# Stepwise redesign of an antibody Fv against a MoaD/ThiS family protein

The target is a MoaD/ThiS family protein from Streptosporangiales, and the sequence shown may be only one domain of it. Members of this family are typically small sulfur-carrier proteins.

Target sequence: MTTFRVSGALLRFTDFQPRLRVADGTVQSAIDELVGRYPGMAEVLYDRNGRLRRTHRFALNGELLTGRFLHLEVGSDDQIDILLAVSGG

The binder is an antibody Fv, a heavy-chain variable domain paired with a light-chain one. Residues are numbered sequentially along each chain as shown, not by an antibody scheme.

Starting design: VH: DVKLVESGGGLVKLGGSLKLSCAASGFTFSDHTMSWVRQTPEKRLELVAVILGELGPTYYPDTVKGRFTISRDNAQNTLYLQMSSLKSEDTALYYCARVGGSFTPYFDYWGQGTTLTVSS VL: DVVMTQTPLSLPVSLGDQASISCRSSQSLVDDDGINLLHWYLQKPGQSPKLLIYKASNRFSGVPDRFSGSGSGTDFTLKISRVEAEDLGVYFCSQGLDVDVTFGGGTKLEIK

Predicted starting complex, target first:
Amino acid sequence: MTTFRVSGALLRFTDFQPRLRVADGTVQSAIDELVGRYPGMAEVLYDRNGRLRRTHRFALNGELLTGRFLHLEVGSDDQIDILLAVSGG
Amino acid sequence: DVKLVESGGGLVKLGGSLKLSCAASGFTFSDHTMSWVRQTPEKRLELVAVILGELGPTYYPDTVKGRFTISRDNAQNTLYLQMSSLKSEDTALYYCARVGGSFTPYFDYWGQGTTLTVSS
Amino acid sequence: DVVMTQTPLSLPVSLGDQASISCRSSQSLVDDDGINLLHWYLQKPGQSPKLLIYKASNRFSGVPDRFSGSGSGTDFTLKISRVEAEDLGVYFCSQGLDVDVTFGGGTKLEIK
């Protein structure tokens, strides 16, 4: 099982569960399972064209993901963070 | 007034270690993504590391990954760079820099830098 | 890695001239919202870099309106309408598509 961690304003979409277990696979399959479980996340994570919004970032094991990362394999010791874009100074 | 002051630079032998510090003031430090950027002797600018605010996810380019660790102490408004296994190509002027956008990095404030020299 | 190429390497000018600096990227810098994630910095002699222009065309606080940025996709230009002595130094572009920022090699603006 791969762990998703959500925080901040995203918690309202996961019934305030900060850590969620999903099947191992890829970053994409982990997101698909999360969105399948919490459909309200889809409008936050995806744009009108079904692509991930650039306004949020993902991290894998504390490392920010860049470029094309959806194909990356994830396993039982892995943690994916979803990071909300906040207007900062 | 945003202020960033780096310290801890010096002369280090190949394979050695050194920790840099950056004291931040004039803004809510924990709300901002912070970074280290270095300027080589050839005057090229290179990203060294990035760290997000409260959650603390990091990024390192391949040139330093596994050798450098960025960290922050939000209670002390201080950014750190722990460097190890130093190579001659790590010789540079190291800047502490604040990221201005959310996750669209541009560096809106820079310190004056601290110099690392790696000698054989 | 996104490669940033600046031209020219050195730009000799007289005070009062218009100056134009080019930055090209190996990939498009346009995000899904049409925003160009290209930024410009000036490093004056003996100083650290300072932000001039962010997101291709937005002047940072305190930057005079004689500086303007333009371009889209892979081709970007910084223009200085009337060069002043305080504008001399090295100009760098950078891309910020993701957190893996890369910089151009710099363009030195100097007196003829």

The site on the target combines a greasy patch, centered on L64 and L83, with charged residues that include R57, E63 and D47. In the starting complex, heavy-chain CDR-H2 covers the patch through L52, P57 and Y59, while the backbone of T58 hydrogen-bonds with target G62 and L64. Heavy-chain K65 forms a salt bridge with target E63. Heavy-chain F103, in CDR-H3, lies against target R57, L83 and A85, and light-chain D98 forms a salt bridge with target R57.

All structures and binding effects described here are computed predictions; none has been measured. Each variant is compared with the best design so far, which at first is the starting design.

## 1. Heavy-chain P57A

P57 sits in CDR-H2 and packs against target A59, G62, L64 and L83. The swap trims its ring to a single methyl group.

When P57A is introduced, the complex with the target is predicted to be no different. The best design so far stays as it was, with P57. A57 keeps only the contact with target L64, while heavy-chain F103 gains one with target T55. That gain may offset some of the lost packing.

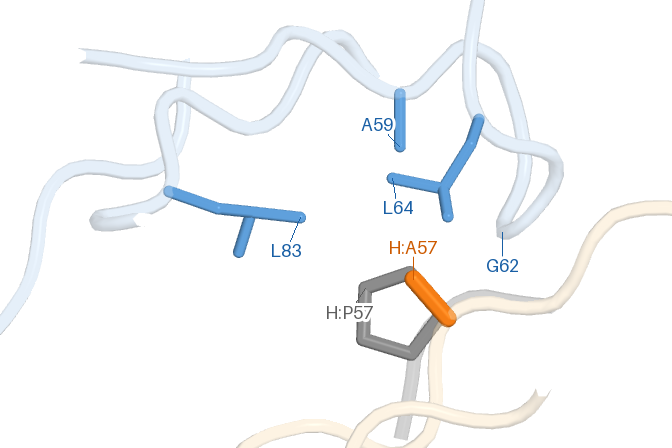
Close-up of heavy-chain P57A, with the old side chain in gray, the new one in orange and target residues A59, G62, L64 and L83 in blue. In every panel, a dashed line is a polar contact in that particular model; the description keeps to bonds found in a majority of the models.

## 2. Heavy-chain L52D

L52, also in CDR-H2, packs on target L64 and L83. The swap puts an acidic side chain where a greasy one was.

The L52D change is predicted to help binding, by a plain margin, and is carried forward. D52 still touches target L83 but no longer L64. Around it, heavy-chain E54 gains a hydrogen bond to target S7, L55 reaches target D81, and F103 trades R57, L83 and L84 for R54. The new polar contact at S7 may contribute, though the contacts alone do not fully explain the gain.

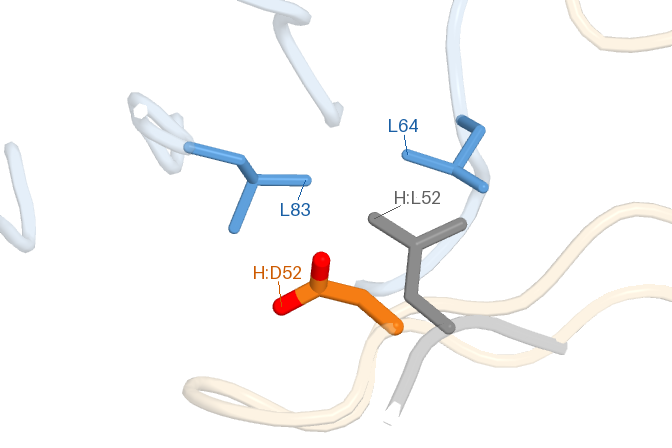
Close-up of heavy-chain L52D with target residues L64 and L83.

## 3. Heavy-chain G101N with light-chain G96S

G101, in CDR-H3, only grazes target S87. Light-chain G96, in CDR-L3, has no steady contact with the target. Both glycines gain small polar side chains.

Judged against the best design so far, this double variant's predicted hold on the target is neither firmer nor looser, so neither swap is kept. N101 still just grazes target S87, S96 finds no steady partner, and heavy-chain L55 loses its contact with target D81. With so little new contact, a neutral result is unsurprising, but the pair cannot show what either swap does alone.

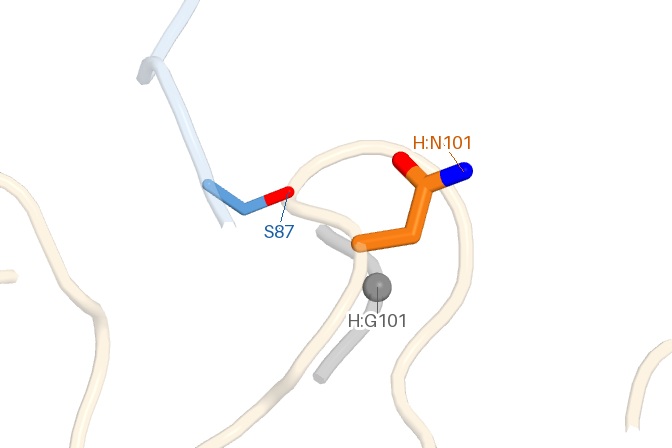
Close-up of heavy-chain G101N with target residue S87.

## 4. Heavy-chain V99I

V99 lies in CDR-H3 and makes no steady contact with the target. The swap lengthens a greasy side chain slightly.

Probably, V99I leaves the binder holding the target just as tightly, and the best design so far keeps V99. I99 has no steady target contact either. Elsewhere, light-chain D32 comes to rest on target R51, while heavy-chain E54 loses its hydrogen bond to S7 and L55 its contact with D81. A small change away from the target would be expected to matter little.

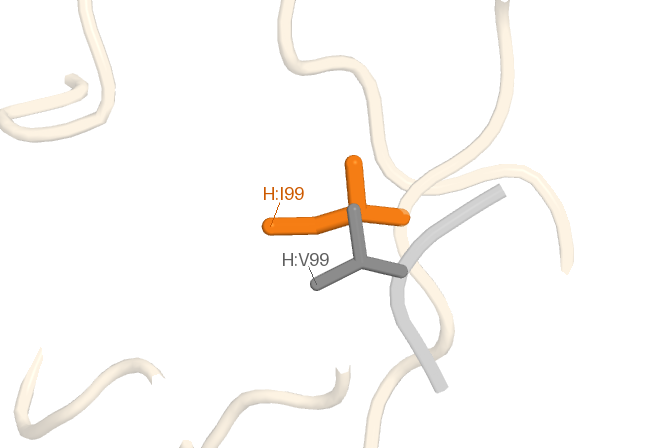
Close-up of heavy-chain V99I, with no target residue near enough to be drawn.

## 5. Heavy-chain Y59S

Y59, in CDR-H2, lays its aromatic ring on target L64 and T66. Serine is much smaller and has no ring.

Computed for Y59S: much weaker binding to the target. The swap is dropped and Y59 remains. The model cannot place S59 with confidence, and the packing on L64 and T66 is gone. Serine is probably too small and too polar to replace the ring over this greasy patch.

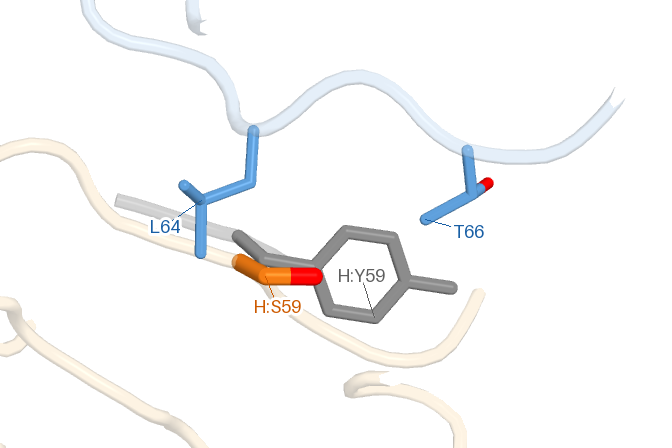
Close-up of heavy-chain Y59S with target residues L64 and T66.

## 6. Heavy-chain D52A with T58K

Both positions are in CDR-H2. D52 packs on target L83. T58 shares backbone hydrogen bonds with target G62 and L64, and its side chain also hydrogen-bonds to the backbone of G62.

When D52A and T58K are introduced together, the complex with the target is predicted to be weaker. Neither is carried forward. The model places neither A52 nor K58 with confidence, so the contacts at both positions are in doubt. Losing the polar threonine's hydrogen bonds may be part of the cost, but the two swaps cannot be separated here.

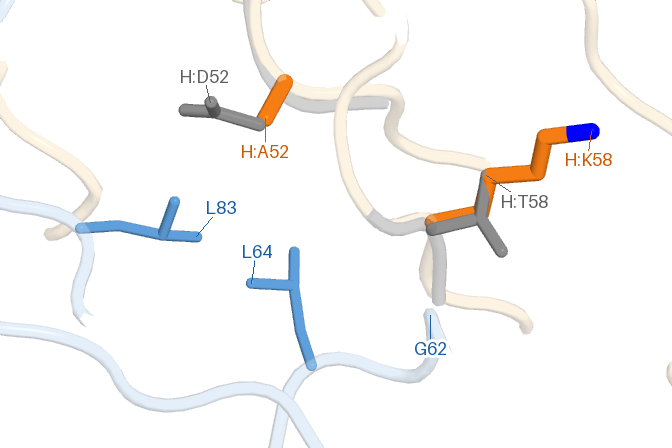
Close-up of heavy-chain T58K and D52A with target residues G62, L64 and L83.

## 7. Heavy-chain G101N

This swap returns without its light-chain partner. In the best design so far, G101 still only brushes target S87.

The G101N change is predicted to help binding, by a plain margin, and N101 is carried forward. It lies lightly against target V86 and S87, and heavy-chain F103 gains contact with V86, while light-chain D98 loses a salt bridge with target R54. A polar side chain may simply offer more to this edge of the site than glycine. The earlier pairing with light-chain G96S showed no such gain, so G96S may have offset it, though the contacts do not show how.

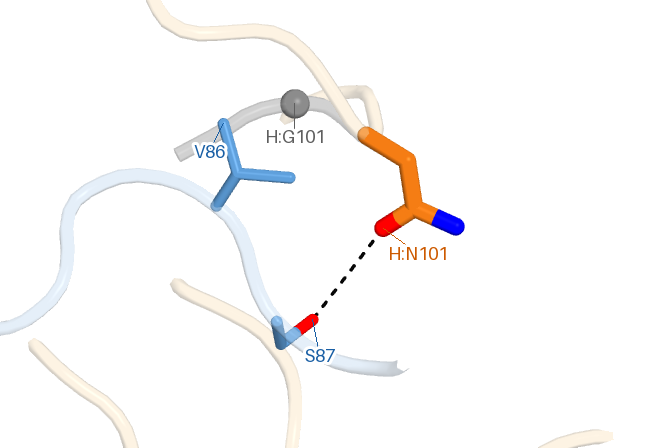
Close-up of heavy-chain G101N with target residues V86 and S87.

## 8. Heavy-chain P57A

P57A is tried again, now beside D52 and N101. Here P57 packs on target A59, G62, L64, D81 and L83.

Judged against the best design so far, the P57A variant's predicted hold on the target is much firmer, and A57 is carried forward. A57 itself touches only L64. Heavy-chain N101, however, now hydrogen-bonds to the backbone of target S87, and the backbone of F103 hydrogen-bonds to R57. Lost are the hydrogen bond from E54 to S7 and the contacts of F103 with T55 and V86. The smaller side chain may let neighboring loops settle better, an effect that depends on context, since the same swap was neutral in the starting design.

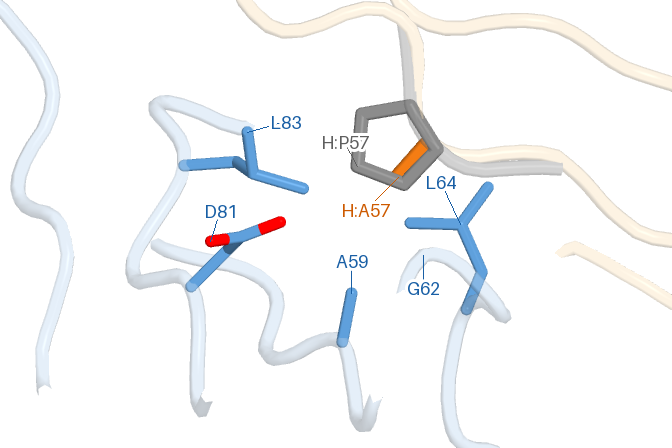
Close-up of heavy-chain P57A with target residues A59, G62, L64, D81 and L83.

## 9. Heavy-chain L55F with V99I

L55, in CDR-H2, packs on target R5, D81 and L83, and its backbone hydrogen-bonds to R5. V99, in CDR-H3, still has no steady target contact.

Probably, L55F and V99I together leave the binder holding the target more tightly, by a plain margin. Both are carried forward. F55 spreads over target R5, V6, S7, D81 and L83, whereas I99 merely grazes R57. Heavy-chain E54 regains its hydrogen bond to S7, N101 packs on V86, and the F103 backbone bond to R57 is lost. The larger aromatic surface of F55 is the likelier source of the gain, but this pair alone does not prove it.

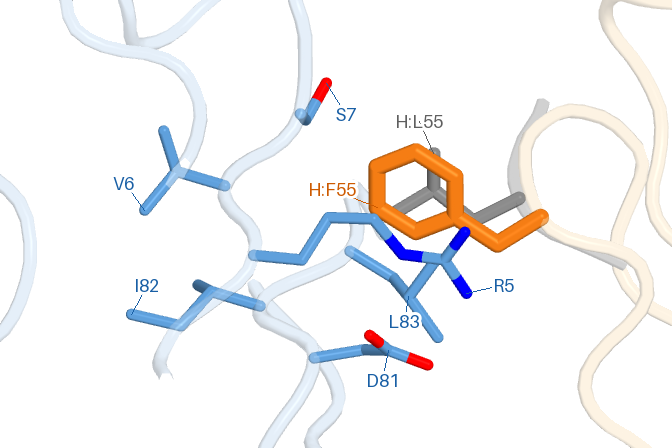
Close-up of heavy-chain L55F with target residues R5, V6, S7, D81, I82 and L83.

## 10. Heavy-chain F55N

This swap replaces the F55 ring, which covers target R5, V6, S7, D81 and L83, with a short polar side chain.

Computed for F55N: much weaker binding to the target. F55 is retained. N55 hydrogen-bonds to target D81 and still packs on L83, but its contacts with R5, V6 and S7 disappear. Heavy-chain E54 also loses its packing on S7 and its hydrogen bond to the backbone of G8. One polar bond probably cannot repay the lost aromatic packing.

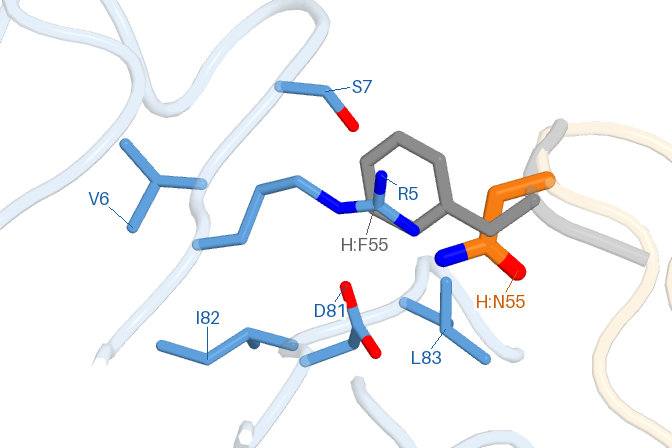
Close-up of heavy-chain F55N with target residues R5, V6, S7, D81, I82 and L83.

## 11. Heavy-chain D31E with light-chain D98L

Heavy-chain D31, in CDR-H1, makes a backbone hydrogen bond to target S87. Light-chain D98, in CDR-L3, packs on target T66, and its side chain hydrogen-bonds to the backbone of G67.

When D31E and D98L are introduced together, the complex with the target is predicted to be much weaker, and both are dropped. E31 only skims target V86. L98 keeps T66 but, having no polar group on its side chain, gives up the bond to G67. Heavy-chain N101 also loses its contacts with V86 and S87. Either swap, or both, could be responsible.

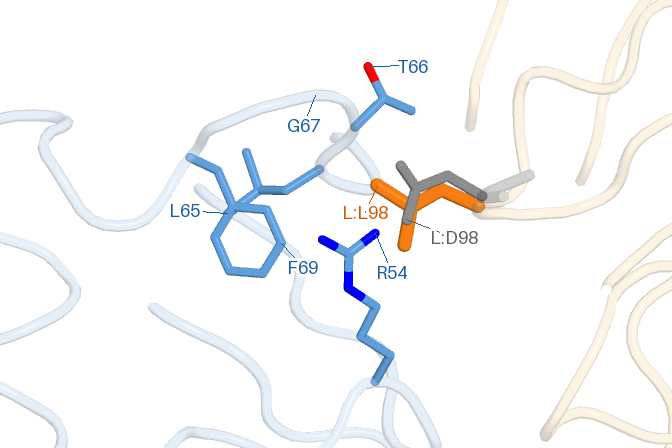
Close-up of light-chain D98L with target residues R54, L65, T66, G67 and F69.

## 12. Heavy-chain N101I

N101 packs on target V86 and S87, and its side chain hydrogen-bonds to the backbone of S87. Isoleucine is greasy and cannot make that bond.

The N101I change is predicted to be neutral for binding, and N101 stays. I101 still packs on V86 and S87, and heavy-chain S102 gains backbone hydrogen bonding with target A85. The retained packing may compensate for the missing side-chain bond.

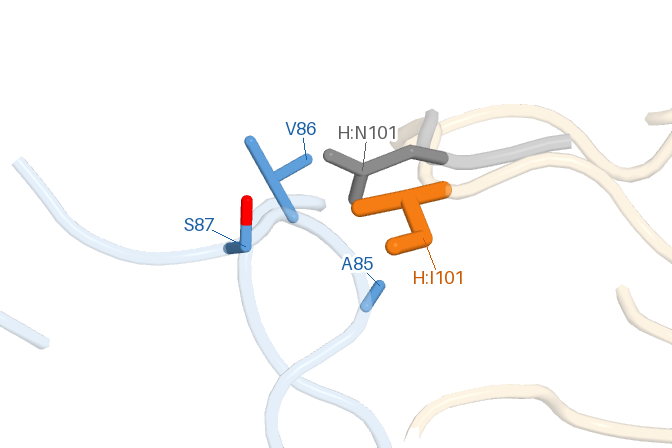
Close-up of heavy-chain N101I with target residues A85, V86 and S87.

## 13. Light-chain D32S

D32, in CDR-L1, forms a salt bridge with target R51 but also sits near target D47, which carries the same negative charge. Serine removes both the attraction and the repulsion.

Judged against the best design so far, the D32S variant's predicted hold on the target is neither firmer nor looser, and D32 is kept. S32 hydrogen-bonds to D47, and light-chain D31 now packs on target R54. Relief from the like charge may roughly balance the lost salt bridge.

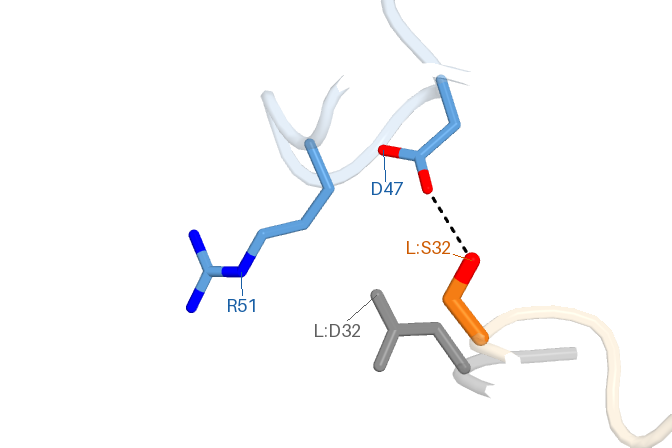
Close-up of light-chain D32S with target residues D47 and R51.

## 14. Heavy-chain F55Q with light-chain D31S

F55 again packs across target R5, V6, S7, D81 and L83. Light-chain D31, in CDR-L1, only grazes target R54.

Probably, F55Q and D31S together leave the binder holding the target much less tightly. Neither is carried forward. Q55 hydrogen-bonds to target R5 and S7 and packs on L83, while S31 grazes R54 as D31 did. Heavy-chain E54 loses its contacts with S7 and G8. Loss of the aromatic ring is the likelier cause, as F55N alone was also costly, but D31S is not isolated.

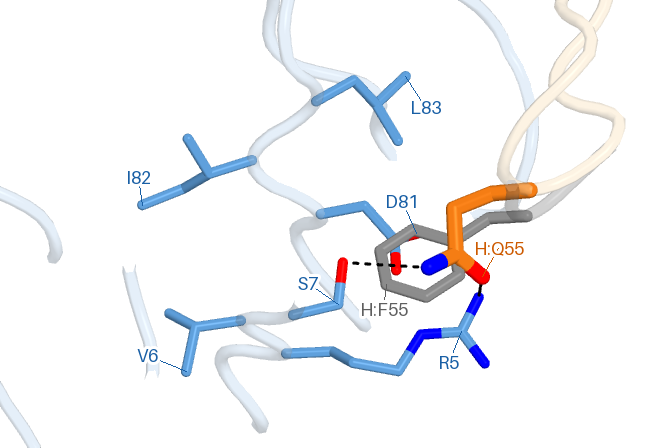
Close-up of heavy-chain F55Q with target residues R5, V6, S7, D81, I82 and L83.

## 15. Heavy-chain D52L

This swap restores the leucine of the starting design in the current background, where D52 packs on target L83.

Computed for D52L: much weaker binding to the target. D52 is kept. L52 packs on both L64 and L83, and several new contacts form nearby, while A57 loses G62 and N101 loses V86. The contacts do not explain so large a drop, although its direction agrees with the earlier gain from L52D.

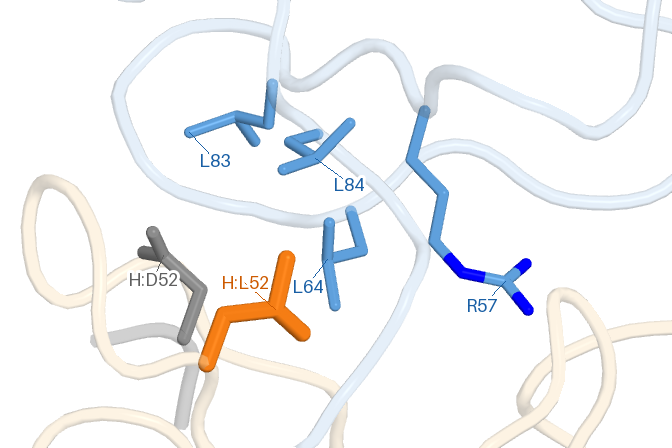
Close-up of heavy-chain D52L with target residues R57, L64, L83 and L84.

## 16. Heavy-chain E54N with light-chain L97D

E54, in CDR-H2, packs on and hydrogen-bonds to target S7, and its side chain also hydrogen-bonds to the backbone of G8. Light-chain L97, in CDR-L3, makes a backbone hydrogen bond to target R54.

When E54N and L97D are introduced together, the complex with the target is predicted to be much weaker, and both are dropped. N54 only skims S7 and L83. D97 gains a salt bridge with target R54, as does light-chain D31. These opposite-charge pairs evidently do not rescue the prediction, and the shorter N54 may be part of the loss, but the swaps remain unseparated.

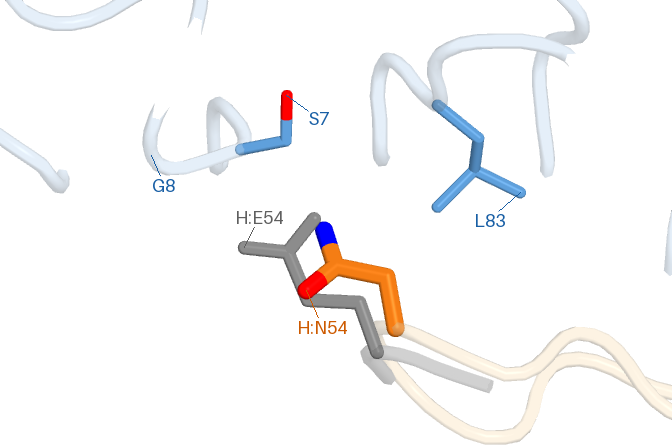
Close-up of heavy-chain E54N with target residues S7, G8 and L83.

## The final design

The overall best is the design reached with L55F and V99I. It differs from the start by five heavy-chain swaps, L52D, L55F, P57A, V99I and G101N, and its predicted binding is far better than that of the starting design.

Final design: VH: DVKLVESGGGLVKLGGSLKLSCAASGFTFSDHTMSWVRQTPEKRLELVAVIDGEFGATYYPDTVKGRFTISRDNAQNTLYLQMSSLKSEDTALYYCARIGNSFTPYFDYWGQGTTLTVSS VL: DVVMTQTPLSLPVSLGDQASISCRSSQSLVDDDGINLLHWYLQKPGQSPKLLIYKASNRFSGVPDRFSGSGSGTDFTLKISRVEAEDLGVYFCSQGLDVDVTFGGGTKLEIK

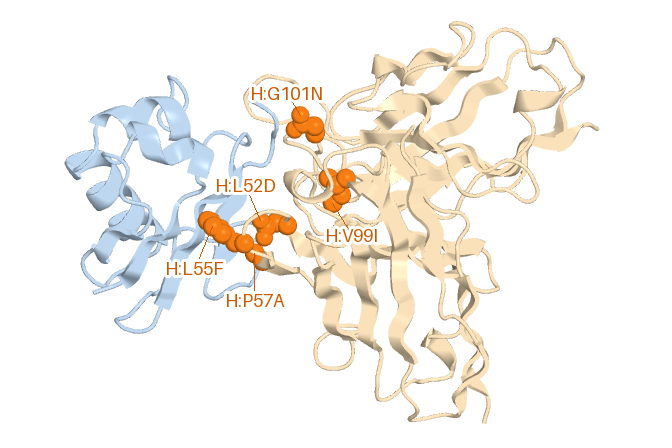
The whole final complex, with the target in pale blue, the binder in pale orange and the side chains that differ from the start as orange spheres.

## What this target wants from a binder

The predictions favor a heavy-chain CDR-H2 that carries most of the interface. Position 55 wants a large aromatic side chain over target R5, V6, S7, D81 and L83; polar replacements fare badly there even when they form hydrogen bonds. Position 59 wants tyrosine on L64 and T66, not a small serine. Position 52 favors aspartate over leucine in both backgrounds tried, for reasons the contacts leave unclear. Position 57 favors small alanine over proline, but only once D52 and N101 are present.

In CDR-H3, position 101 favors a side chain that can reach target V86 and S87. Asparagine improves on glycine when introduced alone, and isoleucine does as well as asparagine.

Other advice is less certain because edits came together. It seems prudent to keep heavy-chain E54 near S7 and G8, T58 beside G62 and L64, and D31 near S87, along with light-chain D98 at T66 and G67. Light-chain position 32 appears tolerant, accepting aspartate or serine. Above all, the predictions advise against trading the aromatic cover of CDR-H2 for isolated polar contacts.